Designing a minibinder against demethylmenaquinone methyltransferase

A methionine sits at the end of a helix in a eukaryotic demethylmenaquinone methyltransferase, with a tryptophan close by on either side in the sequence. This protein is the target for a 93-residue helical minibinder. Nothing here is measured: structures and outcomes alike are computed.

Target sequence, possibly one domain of the protein: MLTSARTFLSRSGISNVAARSFAQGPASGGSISDDLLQKLGSLSTQALVDGLWVMGWPSAQIDGARPLSASMKCVGRAVTLNFVPARPDIAQDKPAGGQSPEYEAFELCGPNEVLVMASVGPWESVGGDIKFLRLKQRAIGGLVTDGSVRDTDEIINYGFPCFAYSTTARQGPAAMQPWECNGVLNISGITVRPGDAIVGDQDGVVCVPAKVAETVYNIAHGREVIEGIVKEELVKNPGPPGKFYPFMSGKIKPESPLGQLLASKGITPENSNQFEGTADW

Starting binder: SSFFYRQAKSFADRGLYDNALLVGFLSLQKHQPPAETARLYLALYDSPEVRRFVAEQGPAAELLHRGVMAELAIAFEDDGARDEAERVARRYL

Predicted complex (target, then binder):
Amino acid sequence: MLTSARTFLSRSGISNVAARSFAQGPASGGSISDDLLQKLGSLSTQALVDGLWVMGWPSAQIDGARPLSASMKCVGRAVTLNFVPARPDIAQDKPAGGQSPEYEAFELCGPNEVLVMASVGPWESVGGDIKFLRLKQRAIGGLVTDGSVRDTDEIINYGFPCFAYSTTARQGPAAMQPWECNGVLNISGITVRPGDAIVGDQDGVVCVPAKVAETVYNIAHGREVIEGIVKEELVKNPGPPGKFYPFMSGKIKPESPLGQLLASKGITPENSNQFEGTADW
Amino acid sequence: SSFFYRQAKSFADRGLYDNALLVGFLSLQKHQPPAETARLYLALYDSPEVRRFVAEQGPAAELLHRGVMAELAIAFEDDGARDEAERVARRYL
């Protein structure tokens, strides 16, 4: 019986690694609701990273994409656009003008979408003033790129959140062309699917996979609640924070300093359903 | 843990079976999951609705999920739950 199980695994080559590629095409109900987007946007990017870490999810922070101004925050479903380096022999393989993949992507974005643009390099401009006026007119939820943007003062005045690796005076896109709207994207080594939640704040940009976004919210929210309780206690009674660690993994023992603190706030194993993503007793 | 199972069951109760299976499988990503974790995943997978969904995805999906069942059988044996290991192997392998 168990010989047949081990024989099956050996012949099939199936392993725990296969779980990371478990999805079978687009999830039929994997679309993130507007309500869930608002919940995700209420959390810090570091809380979302921690939620993904608890799940064992691969790194999902889009390194290098920084907000153009410190107050910028974004949340929305990804609309993806990639560029390829320009080549004279492929320039006509994609439609020009209003049917270009670039403008196709712009027209899919509204207040609950974040436009995610993978550049071909950190100093290659993905656009500026006139192109992004359309994004302002559509009131997009945000723009994220691992490349450059141009006309930075105008973009900030347009008022939609913009996260970029750099800014530049260079014309763009000059050495690259838009290639595919709403494909699976590589941006800064992170996989982004159309419809994934994109959340940005001062600490950076995080991609929350649509299929697990609700679970990530539940974990991250619970962790932020516990962190708030611990922070309030340490403000009132200064001391080494190590007294309450670890509270980000493992089971909380009711007799521990953390368990006692949570009980003093009315949170116990018997009533902690809303904290089970972080407070596993 | 029971948290990931409850998340997966919530998805399954809403007909979101691929979400349910993904979240449920993440609960098994420990090298040798405890038998209790394996039981929870098996309870999710034993649902006729979930098994129909997998069958509808085609032979490659069925093969992948049979591989997961083989891992559960090994997890049950490693925890000394031999009768459970044999039932899973008979039913799914």

The binder's first two helices meet that methionine, Met55, along with target Trp57 and the stretch from Lys211 to Ile219. Its fifth and sixth helices lie against the target's N-terminal region. Each variant is made from the parent, the best design so far, and compared with it.

Variant 1. Binder Phe25, in helix 2, rests against target Phe22. What does Phe25Tyr do? Prediction: The ranking is about level, and the parent stays. Tyrosine keeps the contact and adds target Ala18, while binder Phe4 reaches target Thr215. The added hydroxyl seems tolerated without offering an advantage.

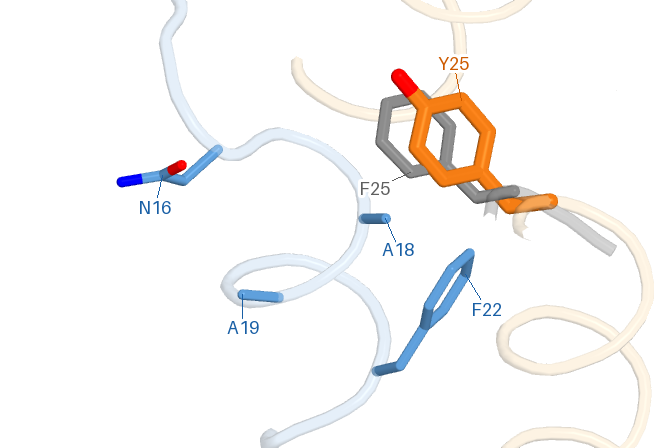
Phe25Tyr, with the old side chain in gray, the new one in orange and target residues, including Ala18 and Phe22, in blue. Throughout, dashed lines are the polar contacts of just the one model drawn; the text goes by what most predictions agree on, which may be fewer bonds.

Variant 2. Binder Gln7, in helix 1, lies against target Thr215 and hydrogen-bonds to both it and Asn218. How does Gln7Ile fare? Prediction: It ranks far lower and cannot be placed reliably on the target. Isoleucine's side chain forms no hydrogen bonds, so losing the amide is the likely cause.

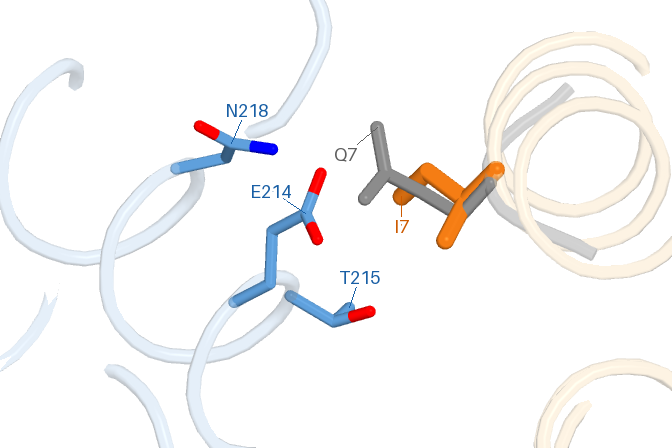
Gln7Ile overlaid on the parent's pose, beside target Glu214, Thr215 and Asn218.

Variant 3. The ring of binder Phe3, also in helix 1, contacts target Ile219, Glu276 and Gly277. What follows from Phe3Asn? Prediction: The edit is predicted to weaken binding. The variant's placement is uncertain, but a small amide is plausibly a poor substitute for the ring's broad face.

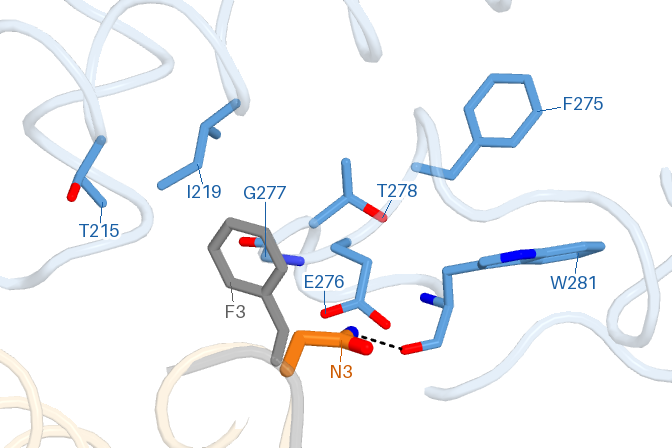
Phe3Asn among target residues including Ile219, Glu276 and Gly277.

Variant 4. Further along helix 1, binder Arg14 forms a salt bridge with target Glu214. Where does Arg14Tyr land? Prediction: Far lower than the parent, with no dependable bound arrangement. Tyrosine can donate a hydrogen bond, but it lacks the positive charge that probably matters opposite this glutamate.

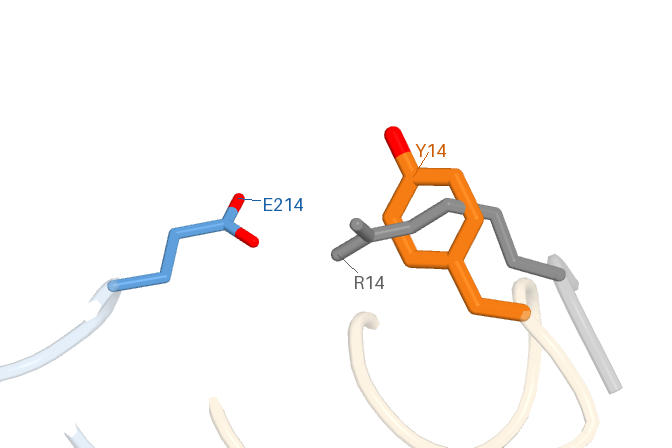
Arg14Tyr superimposed on the parent's pose, with target Glu214.

Variant 5. Binder Ala61, in helix 5, has no consistent partner on the target. Does Ala61Gln make a difference? Prediction: The rank is essentially unchanged, and the edit is set aside. Glutamine only grazes target Ser21, Phe22 and Gln24. Binder Phe4 and Ile74 gain contacts while binder Leu64 loses target Phe22, apparently with no net benefit.

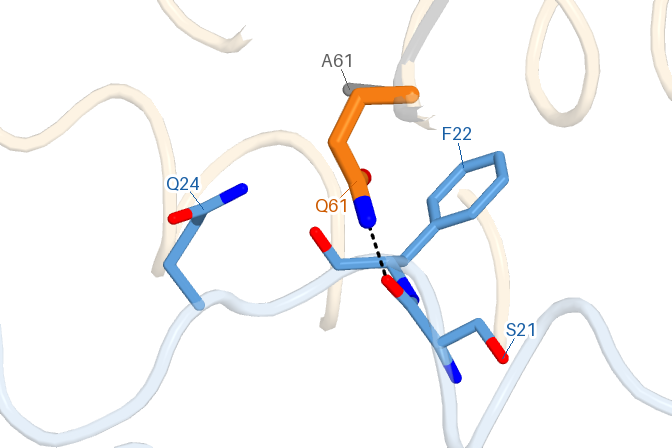
Ala61Gln near target Ser21, Phe22 and Gln24.

Variant 6. Binder Asp78, in helix 5, just brushes the target's Arg6. What happens with Asp78Ser? Prediction: It ranks alongside the parent, which is retained. Serine makes no lasting contact, although binder Phe4, Asp18 and Leu22 pick up interactions elsewhere. The glancing encounter between opposite charges probably contributes little.

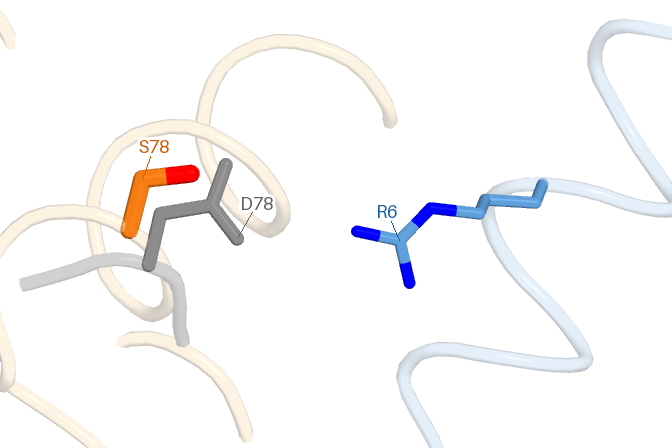
Asp78Ser and the target's Arg6.

Variant 7. Binder Arg14 still pairs with target Glu214. How does Arg14Phe compare? Prediction: It is predicted to weaken binding greatly, and no trustworthy complex emerges. Phenylalanine and tyrosine both remove the charge and both fare badly, which points to the salt bridge as the important feature.

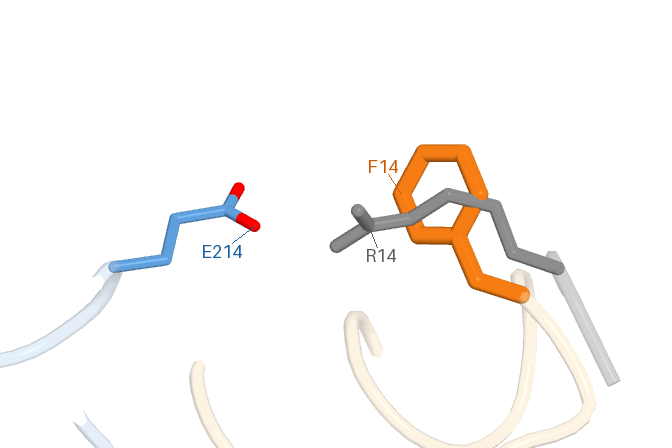
Arg14Phe laid over the parent's pose, next to target Glu214.

Variant 8. Binder Leu21, in helix 2, makes only marginal contact with target Phe22. What comes of Leu21Lys? Prediction: The variant ranks higher and becomes the parent. Lysine itself has no persistent target contact. However, binder Phe3 gains target Asn218 and binder Phe4 gains target Thr215 and Ile219, while binder Phe25 leaves target Phe22. The benefit may be indirect, through better seating of helix 1.

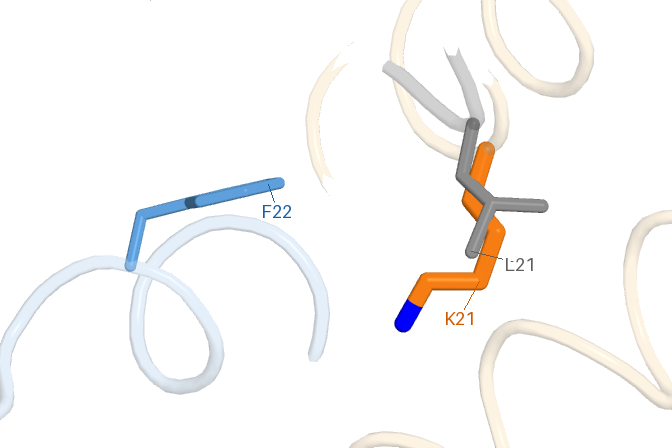
Leu21Lys with target Phe22.

Variant 9. Binder Glu71, in helix 5, leans on target Leu9. What is the effect of Glu71Leu? Prediction: The ranking hardly moves, so glutamate stays. Leucine touches the same partner, while binder Leu16 and Asp18 lose contact with target Gly29 and Phe22, respectively. Pairing nonpolar side chains here seems to bring no overall gain.

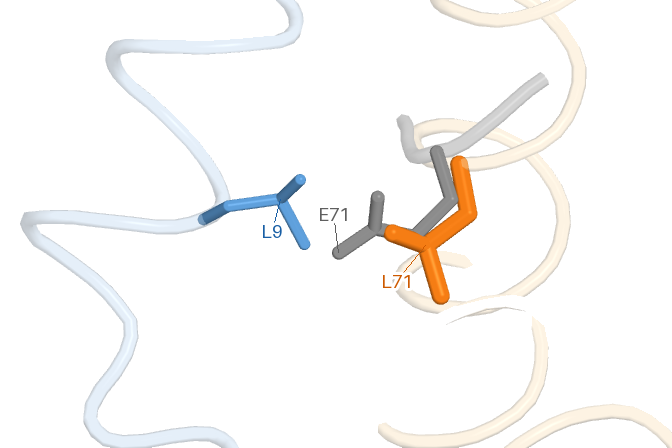
Glu71Leu beside target Leu9.

Variant 10. In this parent, binder Phe3 sits against target Asn218 and Ile219. How does Phe3Leu do? Prediction: It ranks far lower. Leucine holds only Ile219; binder Ser2 also loses its hydrogen bond to target Glu276, and binder Phe4 loses target Thr215. Hydrophobicity alone appears insufficient, suggesting that the ring's shape and reach matter.

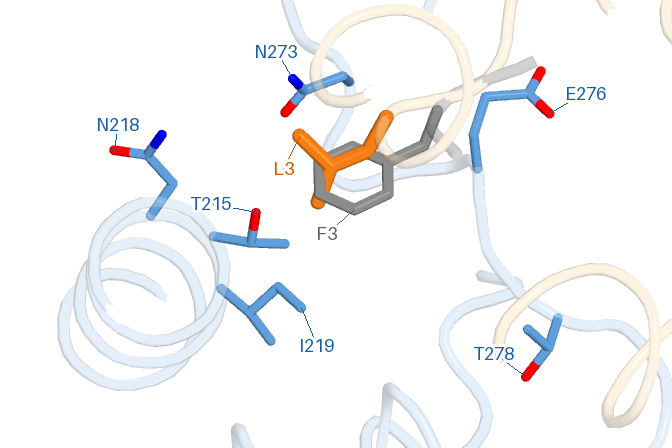
Phe3Leu with target residues including Thr215, Asn218, Ile219 and Glu276.

Variant 11. What about Phe3Lys, replacing the same binder ring against target Asn218 and Ile219? Prediction: This edit is predicted to weaken binding. Lysine turns to target Asn273, Glu276, Asp280 and Trp281, and binder positions 3 and 4 form hydrogen bonds with the backbone of that C-terminal segment. Meanwhile, binder Gln7 loses its hydrogen bond to target Thr215. The new interactions apparently do not repay the loss of the original ones.

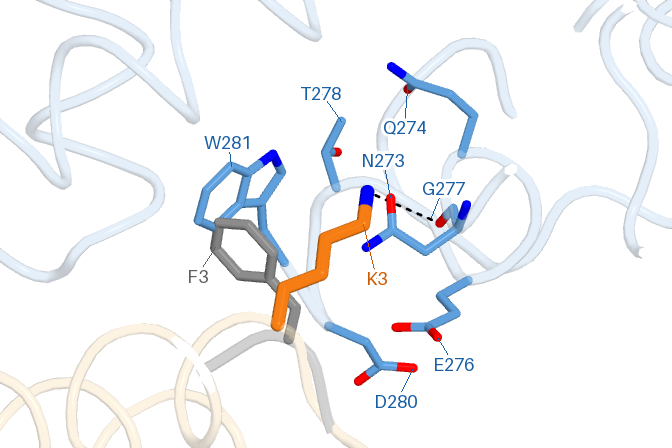
Phe3Lys among target residues including Asn273, Glu276, Asp280 and Trp281.

Variant 12. Binder Phe4, in helix 1, nestles against target Met55, Thr215 and Ile219. Where does Phe4Gly rank? Prediction: Far lower. Glycine keeps none of these contacts and the binder shifts, bringing its Val23 against target Thr215 but losing, among other interactions, the hydrogen bond from its Lys30 to target Trp53. Removing the ring probably leaves a gap, and glycine may also loosen the helix.

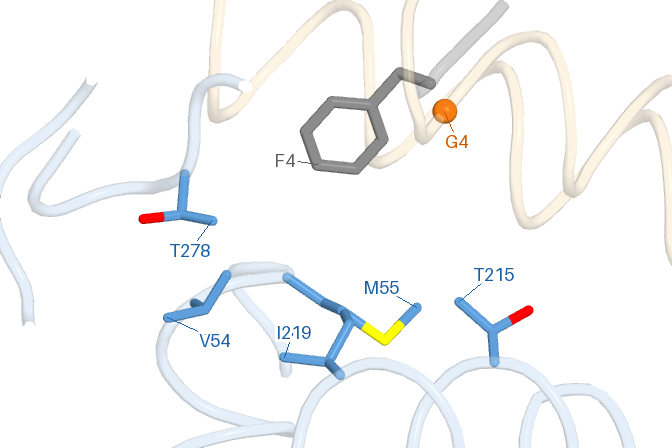
Phe4Gly with target residues including Met55, Thr215 and Ile219.

Variant 13. Binder Lys30, in helix 2, hydrogen-bonds to the backbone of target Trp53. What does Lys30Arg bring? Prediction: The variant ranks lower. Arginine bonds to the backbones of target Trp53 and Val54 and touches Met55 and Gly56. Yet binder His31 loses its own bond to Val54, and binder Asp18 and Phe25 lose contacts too. Despite having the same charge, the bulkier group may displace a useful neighbor.

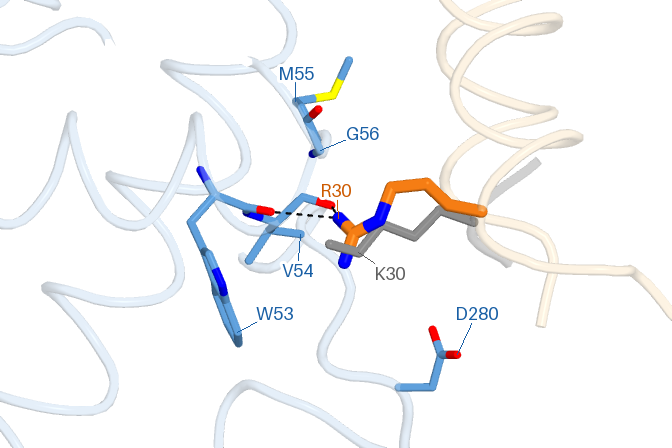
Lys30Arg beside target Trp53, Val54, Met55, Gly56 and Asp280.

Variant 14. Binder Phe3 remains against target Asn218 and Ile219. How does Phe3Glu turn out? Prediction: It is predicted to weaken binding sharply. Glutamate touches target Ile219 and Asn273, and the salt bridge between binder Arg6 and target Glu276 disappears. Beyond removing the ring, the edit may place an unwelcome negative charge near Glu276.

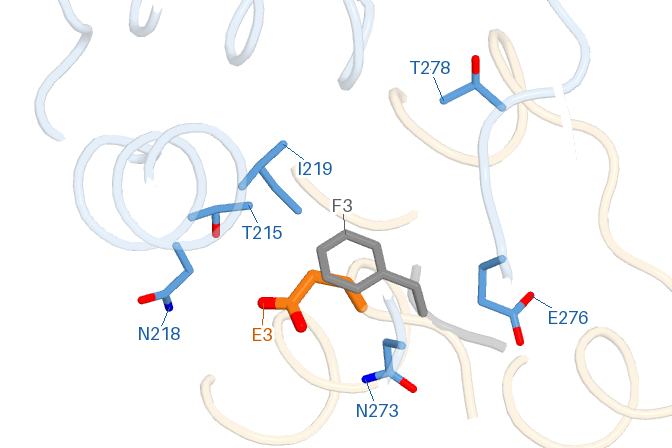
Phe3Glu with target residues including Ile219, Asn273 and Glu276.

Variant 15. Binder Ala8 lies in helix 1 without regularly touching the target. What does Ala8Val change? Prediction: It is predicted to strengthen binding, and this variant becomes the parent. Valine likewise has no stable target partner, and binder Asp18 loses contact with target Phe22. The contacts do not explain the gain, though better packing within the binder is possible.

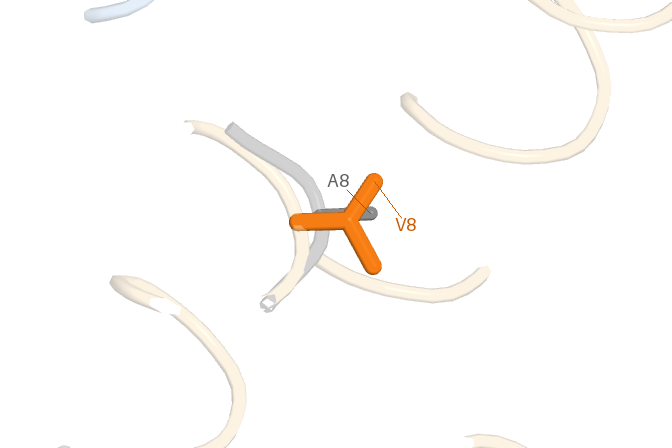
Ala8Val, with no target residue near enough to draw.

Variant 16. Binder Gly67, in helix 5, skims target Phe8, Leu9 and Ile14. What results from Gly67Leu? Prediction: It ranks higher and is kept. Leucine does not settle against the target. Binder Leu63 and Ile74 lose contacts with the target's N-terminal region, while binder Leu26 gains target Met55. Leucine favors helices more than glycine does, so it may steady the binder's fold.

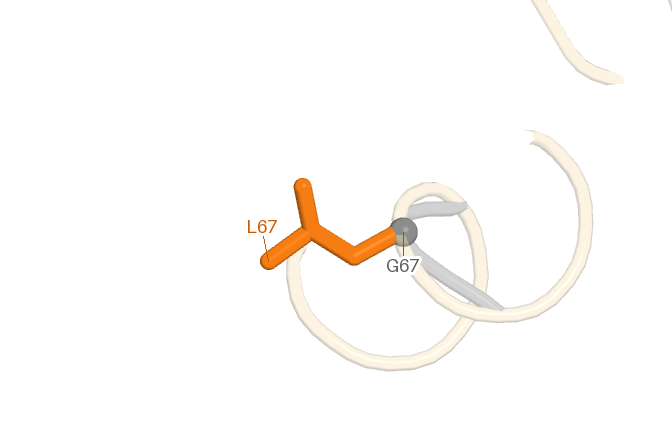
Gly67Leu, with the previous binder overlaid on the new pose and no target residue close enough to show.

The best design combines Leu21Lys, Ala8Val and Gly67Leu. It ranks far higher than the start, and its interface is predicted with confidence.

Final binder: SSFFYRQVKSFADRGLYDNAKLVGFLSLQKHQPPAETARLYLALYDSPEVRRFVAEQGPAAELLHRLVMAELAIAFEDDGARDEAERVARRYL

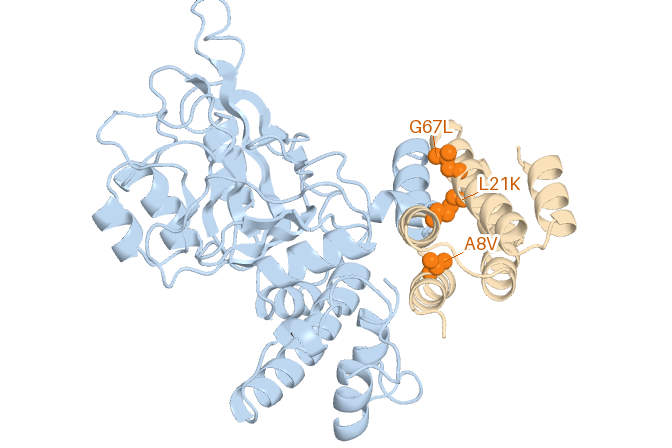
The final complex, with the target in pale blue, the binder in pale orange and side chains that differ from the start as orange spheres.

What does this target want from a binder? The predictions favor an interface carried by helices 1 and 2. They favor phenylalanine at binder position 3, against target Asn218 and Ile219, over every replacement tried. At position 4 they favor bulk against target Met55, Thr215 and Ile219, although phenylalanine is compared only with glycine. Binder Leu22, Val23 and Leu26 extend the modelled nonpolar surface across target Met55, Trp57 and Val212, but are untested.

Around this patch, the predictions favor specific polar partners on the binder: the amide of Gln7 for target Thr215 and Asn218, the positive charge of Arg14 for target Glu214, and lysine rather than arginine at position 30 for the backbone of target Trp53.

They argue against trading Gln7 or Arg14 for hydrophobic or aromatic side chains, removing either ring at positions 3 and 4, or treating extra contacts as progress in themselves. The favored edits, giving binder Val8, Lys21 and Leu67, all lie outside sustained contact with the target, where they may support the helices that carry the interface.